The target is a tail protein from a viral metagenome.

Target sequence: MAVVSWDITIGGNVYRGSASYTEHTKQLVAVATGTSDSGLNFGGVTTATVVLVNSDQNISVDINASAETAKSVLANRPLLLTGTAATAIYVTNASGSTANVTFEIWGA

Starting binder sequence: NDDDRIQPELRVPLKIPLPNGEELEVDARARIVADDLEEVRQAVRRVMYRLRNLIQEAIEARGYSAEIEVEPDDFEIVNGKIKGASIKVTV

Predicted starting complex, target first:
């Protein structure tokens, strides 16, 4: 188990925190163009509090079903969500090419 | 073992020029306590991508957009300090 503490100053604003985590899953998934709402495998993580998604094609992702708005993930511009409670993530790829998606999640 | 715990420190200072001539100053520091290098790597990734998210939000709040490249994995630990993990910001 790792413990991390941080102290980040940006333009006079200070962000301090600490976290520990015991659950982490990382995958690389090839998602064919034309795929809609393909669910990602959480492995051993039940609820993700941090989500990182990167893709080599423009894709969109939906987080959970209950109140989700699709989020754009632009090619090679990773999406990081913190302070979330994700139990499912779905990928839609309409880019015209296969998307190689790197998916990482962290939970406690 | 007396040396089971790894306790490296990460520091990422940046000065980001903005289109209006102002400069956004960033100083990120993190202390990590971990059992092995893989745990250090995961902690560094979380901090670096948290930093990316905070920088992106700060730039967008000022009406700009940014391209942010994060290289969290190519680092060494030298005298308890993480060297080589980097972030590049273009506004």
């Amino acid at each position: 188990m790792a413990v991390v503490s941080w102290d980040i100053t940006i333009g006079g604003n200070v962000y301090r925190g600490s976290a520990s985590y015991t659950e982490h899953t990382k995958q690389l998934v090839a998602v064919a163009t034309g795929t809609s709402d393909s669910g990602l495998n959480f492995g051993g993580v039940t609820t993700a509090t941090v989500v990182l998604v990167n893709s080599d094609q423009n894709i969109s992702v939906d987080i959970n079903a209950s109140a989700e708005t699709a989020k754009s993930v632009l090619a090679n511009r990773p999406l990081l969500l913190t302070g979330t409670a994700a139990t499912a993530i779905y990928v839609t790829n309409a880019s015209g090419s296969t998307a190689n998606v790197t998916f990482e999640i962290w939970g406690a | 073992n007396d040396d089971d715990r790894i306790q490296p420190e990460l520091r990422v200072p940046l000065k980001i020029p903005l289109p209006n001539g102002e400069e956004l100053e960033v100083d990120a520091r993190a202390r990590i306590v971990a059992d092995d290098l893989e745990e250090v790597r995961q902690a560094v990734r979380r901090v670096m991508y948290r930093l990316r998210n905070l920088i992106q939000e700060a730039i967008e709040a000022r009406g700009y957009s940014a391209e942010i490249e994060v290289e969290p994995d190519d680092f060494e630990i030298v005298n308890g300090k993480i060297k080589g993990a980097s972030i590049k910001v273009t506004v």

All structures and binding outcomes here are computed predictions, not measurements.

## Design 1

The edit is A to R at binder position 34, a strand residue that only grazes target A2. Predicted binding is reduced relative to the starting binder, which remains the reference, the best design so far. No reliable pose emerges, so any explanation is tentative, but arginine may be too bulky here.

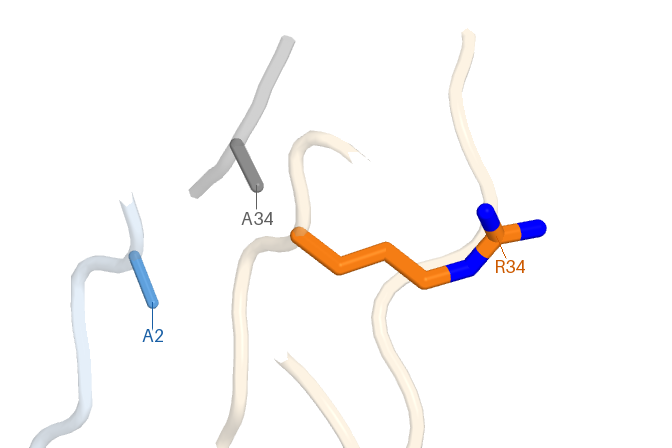
A to R at position 34 beside target A2, with the old side chain gray, the new one orange and target residues blue. Dashes in these pictures mark polar contacts in a single prediction; the discussion ignores those that don't recur across predictions.

## Design 2

The edits are Y to N at position 49 and A to M at position 66. Helix residue Y49 rests on target L52, P78 and L80, while A66 lies in a loop without stable target contact. The pair is predicted to be damaging and is dropped. The pose is uncertain, though a small, polar asparagine would plausibly cover this nonpolar patch poorly.

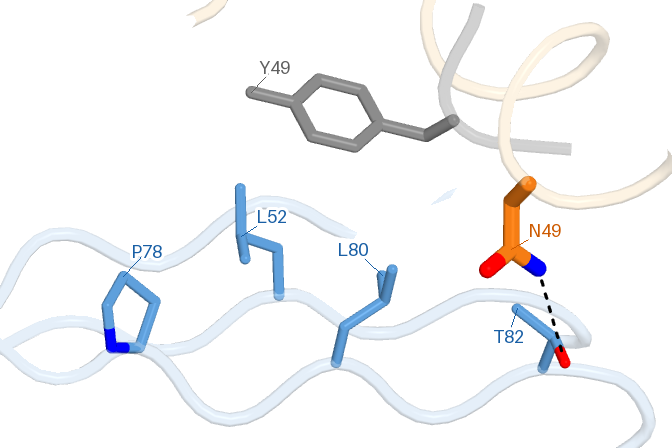
Y to N at position 49, with target L52, P78, L80 and T82.

## Design 3

The edit is R to Y at position 52, where the helix places arginine near the like-charged target R77. Predicted binding is improved, and this design becomes the reference. Y52 lies against target R77 and P78, and binder N53 gains packing and a backbone hydrogen bond at target L80. The benefit probably comes from replacing charge repulsion with aromatic packing.

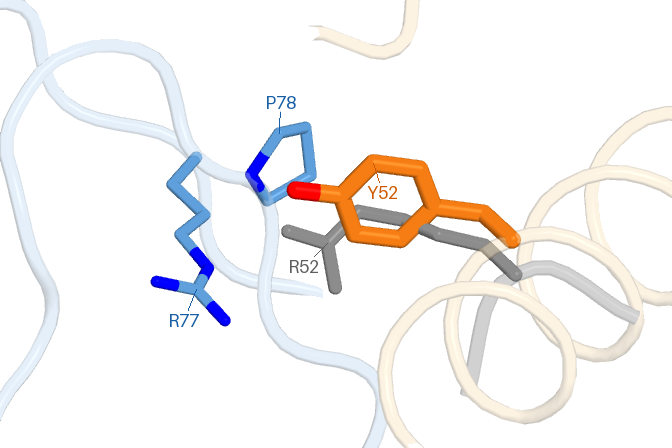
R to Y at position 52, with target R77 and P78.

## Design 4

The edits are L to N at position 24, a strand residue touching target I10, and Y to W at position 52, against target R77 and P78. This design is predicted to bind worse and is set aside. W52 keeps both partners, but N24 loses I10. Lost hydrophobic contact is a likely cause, although the larger ring may contribute.

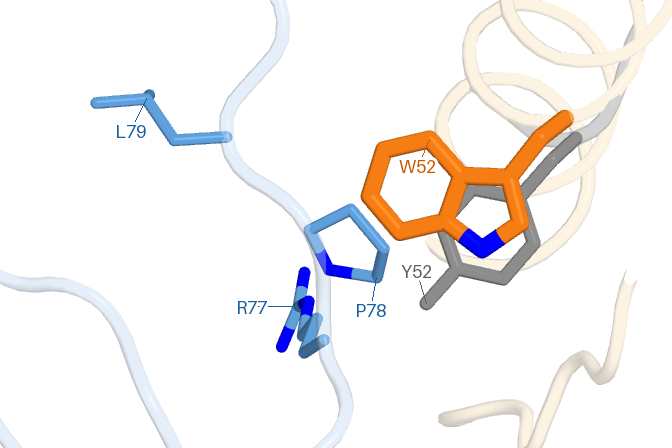
Y to W at position 52, with target R77, P78 and L79.

## Design 5

Here R to Y at position 45 accompanies Y to W at position 52. Helix residue R45 forms a salt bridge with target E104 near the like-charged K26, and Y52 contacts target R77 and P78. The combination is predicted to be harmful and is not kept. Neither new ring holds a stable contact, and the helix rearranges around target Y21. Losing the salt bridge may help unseat it, since W52 stays in contact in design 4.

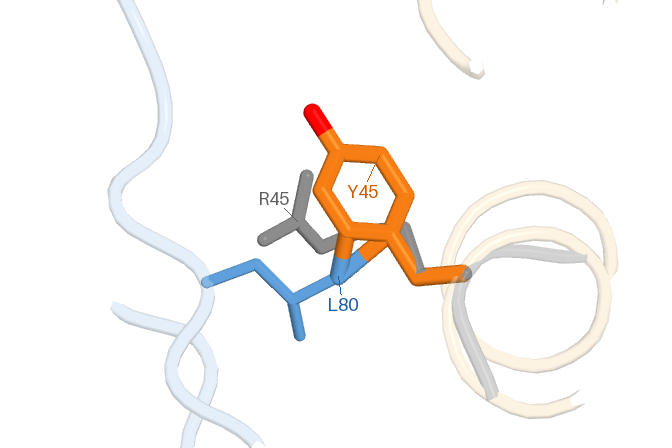
R to Y at position 45, with target L80 and the old binder overlaid on the new pose.

## Design 6

The edits are V to I at position 26, on the strand against target I10, and R to K at position 46, on the helix against target V50 and W106. Predicted binding is reduced, so the reference stands. Both residues retain their partners and K46 adds target Y21, while binder N53 stops packing against target L80. These contacts do not clearly explain the decline.

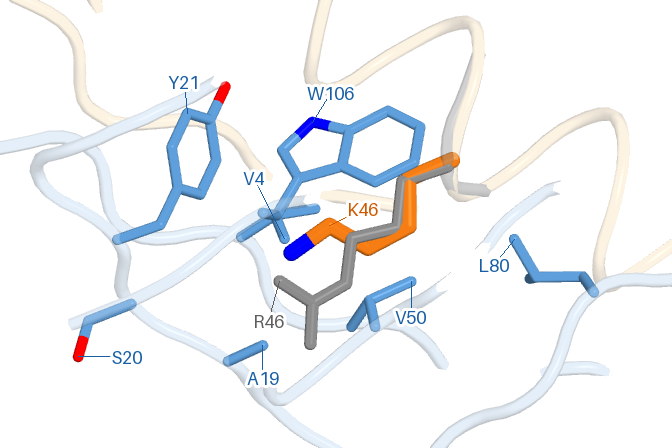
R to K at position 46, with target residues including Y21, V50 and W106.

## Design 7

The edits are E to R at position 39 and I to L at position 87. E39, on the helix, touches target A2 and hydrogen-bonds with M1 and Y21; strand residue I87 has no lasting target contact. The pair is predicted to be advantageous and forms the new reference. R39 lies against target M1 and hydrogen-bonds to the T22 backbone, while binder D35 gains backbone pairing with M1. Better anchoring of the target's N terminus may be responsible, though L87 could act indirectly.

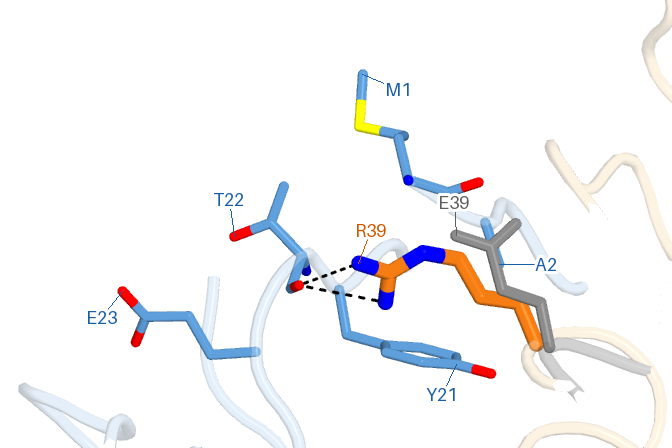
E to R at position 39, with target M1, A2, Y21, T22 and E23.

## Design 8

The edits are E to D at position 25 and Q to Y at position 42. E25 pairs through its backbone with target G11. Helix residue Q42 touches target Y21 and H24 and hydrogen-bonds with Y21 and W106. The design is predicted to bind worse and is discarded. D25 preserves the pairing, but Y42 loses Y21, and helix contacts around target R77 to L80 loosen. The ring may fit poorly among these aromatic neighbors.

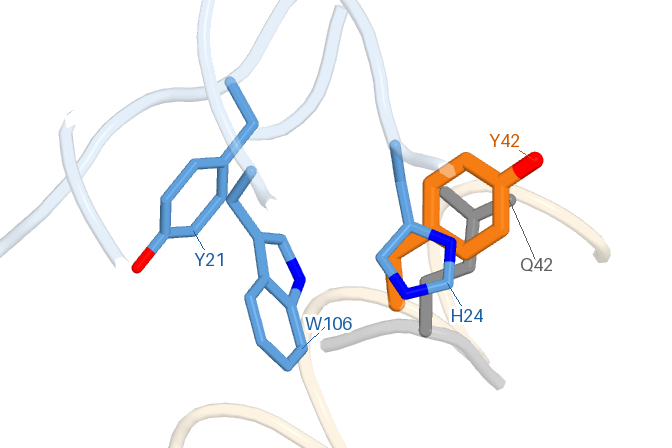
Q to Y at position 42, with target Y21, H24 and W106.

## Design 9

The edits are R to I at position 46, against target V50 and W106, and A to P at position 85, a loop site with no persistent target contact. Predicted binding is greatly improved, and both edits enter the reference. I46 nestles among target Y21, V50 and W106, a largely nonpolar patch that likely suits isoleucine better than charged arginine or lysine. P85 makes no stable contact but could stiffen its loop, so the credit cannot be divided.

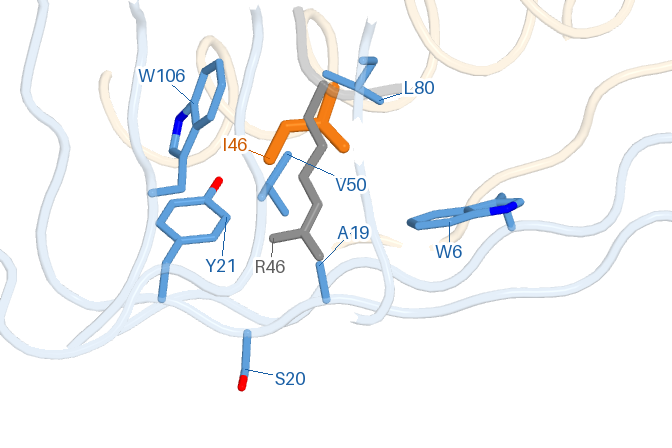
R to I at position 46, with target residues including W6, Y21, V50 and W106.

## Design 10

The edits are V to T at position 33, whose backbone pairs with target V3, and L to P at position 54, a helix residue against target I8 and Y15. Together they are predicted to be severely damaging and are rejected. Both positions lose their contacts, as does binder N53 at target P78 and L79. Proline lacks a backbone amide hydrogen and probably distorts the helix, although T33 is not tested alone.

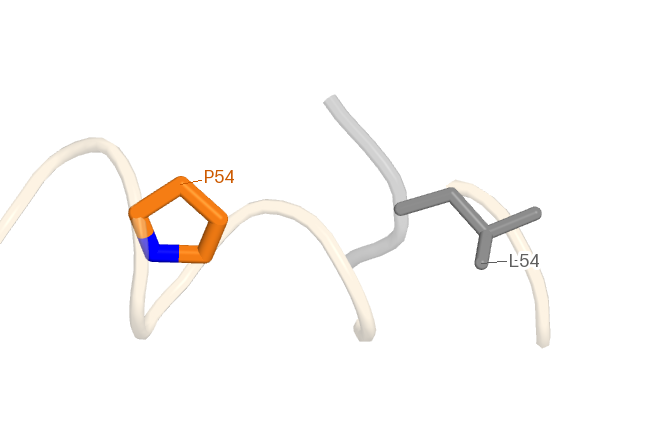
L to P at position 54, with the old binder overlaid on the new pose.

## Design 11

The edits are I to V at position 46 and Y to L at position 49. I46 touches target Y21, V50 and W106, and Y49 covers target L52, P78 and L80. Predicted binding is reduced, and neither edit is retained. V46 trades Y21 for W6, and L49 no longer reaches P78. The smaller side chains probably fill this surface less completely.

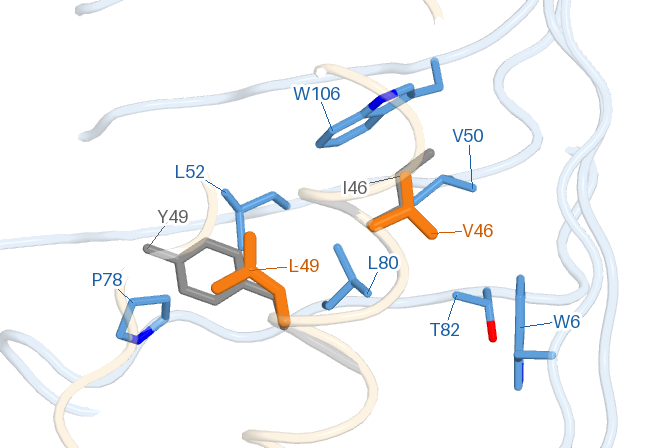
I to V at position 46 and Y to L at position 49, with target residues including W6, V50, L52, P78, L80 and W106.

## Design 12

The edits are D to I at position 27 and D to M at position 35. Strand residue D27 pairs with target T9, and loop residue D35 packs and hydrogen-bonds with target M1. Predicted binding is unchanged, and the reference stays. M35 gives up the side-chain hydrogen bond, but backbone pairing survives at both sites, which may be what matters.

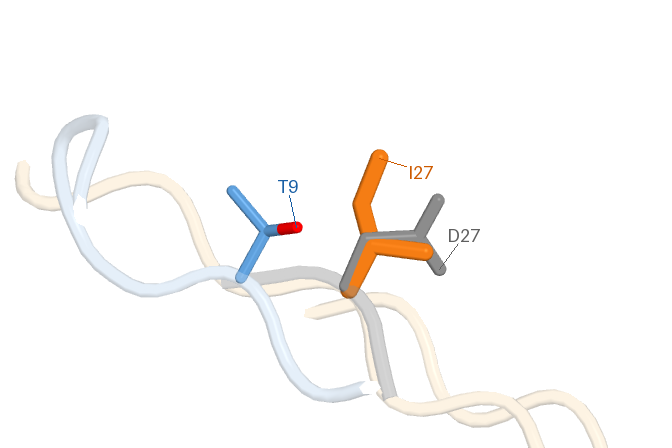
D to I at position 27, with target T9.

## Design 13

The edits are R to Q at position 39, which contacts target M1, A2, Y21 and T22, and D to T at position 74, in a loop with no regular target contact. The pair is predicted to be tolerated but is not adopted. Q39 keeps A2 and Y21, while binder D35 loses packing and pairing with M1. Neither these M1 contacts nor a positive charge at 39 therefore appears essential.

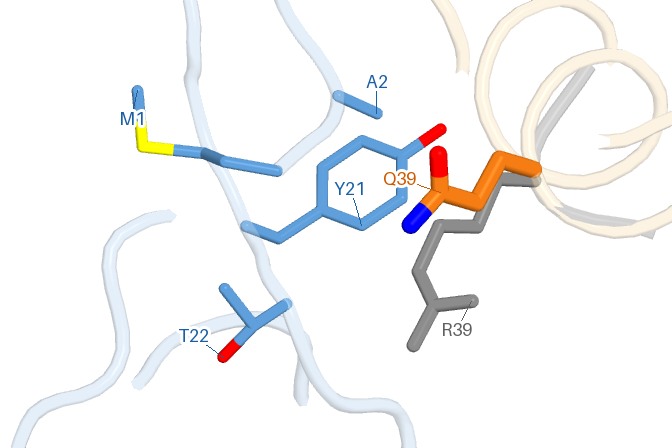
R to Q at position 39, with target M1, A2, Y21 and T22.

## Design 14

The edit is L to I at position 54, against target I8 and Y15. It is predicted to be harmless, without displacing the reference. I54 keeps both partners, and binder I55 and A58 reach target I10. Similar size and hydrophobicity probably make the two side chains interchangeable.

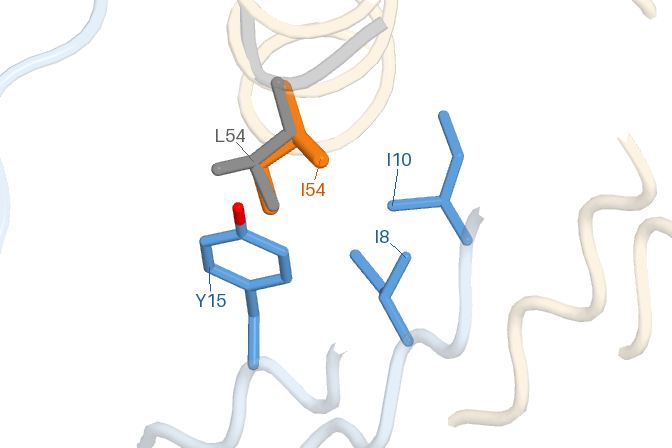
L to I at position 54, with target I8, I10 and Y15.

## Design 15

The edits are D to V at position 27 and R to H at position 29, strand residues paired with target T9 and D7, respectively. Predicted binding is essentially unchanged, so neither is carried forward. Both pairings persist, as expected for hydrogen bonds made by the backbone.

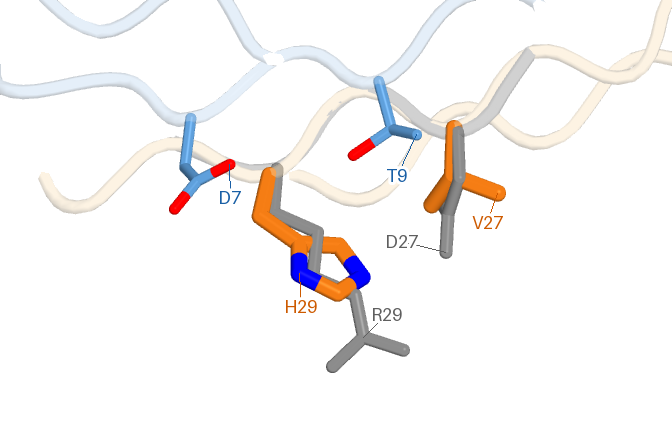
D to V at position 27 and R to H at position 29, with target D7 and T9.

## Design 16

The edits are R to Y at position 31, whose backbone pairs with target S5, and Q to N at position 42, against target Y21, H24 and W106. They are predicted to be tolerated, leaving the reference in place. Both keep their contacts, suggesting that the shorter amide at 42 fits where tyrosine may not.

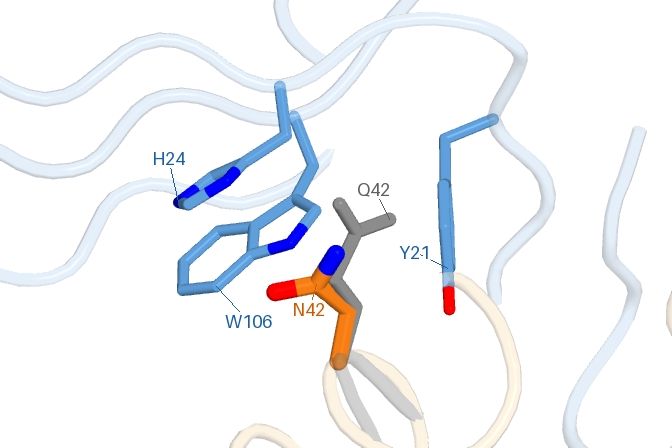
Q to N at position 42, with target Y21, H24 and W106.

## Design 17

The edit is E to M at position 60, a helix residue forming a salt bridge with target R77. Predicted binding is unchanged, and the reference is retained. M60 only brushes R77, and binder Q56 loses contact with it. This peripheral salt bridge probably contributes little.

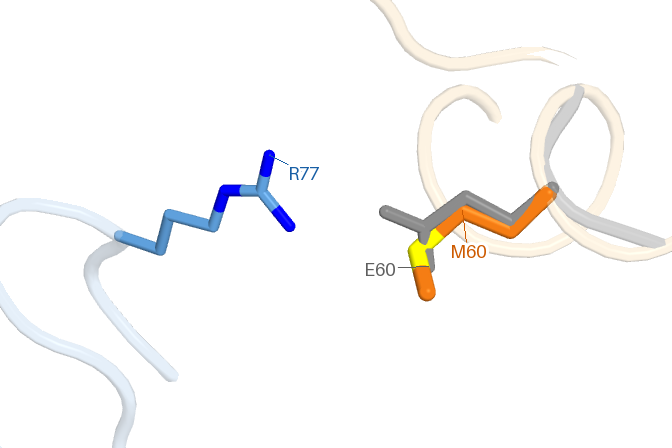
E to M at position 60, with target R77.

## Overall result

Design 9 is best and is predicted to bind far better than the starting binder. It carries R to Y at position 52, E to R at 39, I to L at 87, R to I at 46 and A to P at 85.

Final binder sequence: NDDDRIQPELRVPLKIPLPNGEELEVDARARIVADDLERVRQAVRIVMYRLYNLIQEAIEARGYSAEIEVEPDDFEIVNGKIKGPSLKVTV

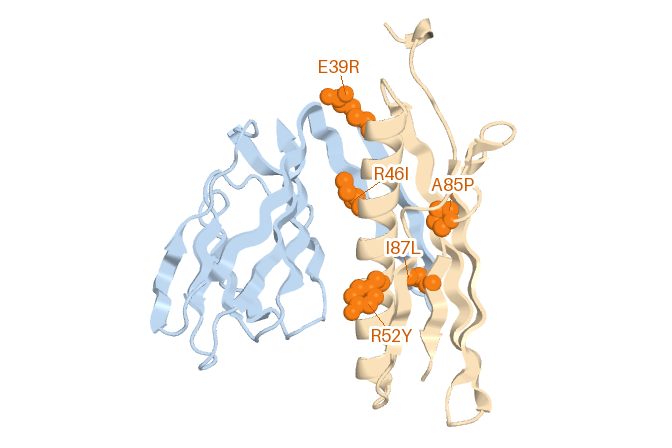
The final complex, with the target pale blue, the binder pale orange and side chains differing from the start as orange spheres.

## What the target favors

The predictions favor a binder strand paired along target V3 to G11, with a helix covering the adjacent nonpolar surface. Strand positions 27, 29 and 31 bind through the backbone and accept varied side chains, whereas 24 appears to need a hydrophobic residue against target I10.

On the helix, the models favor isoleucine at 46 against target Y21, V50 and W106, tyrosine at 49 over L52, P78 and L80, tyrosine at 52 against R77 and P78, and leucine or isoleucine at 54 against I8 and Y15. Arginine at 45 pairs with target E104, position 42 suits an amide, and 39 accepts arginine or glutamine.

Features to avoid are arginine at 34 or 52, charge at 46, smaller residues at 46 and 49, tyrosine at 42 or 45, tryptophan at 52 and proline within the helix. Most of these preferences come from paired edits and remain inferences.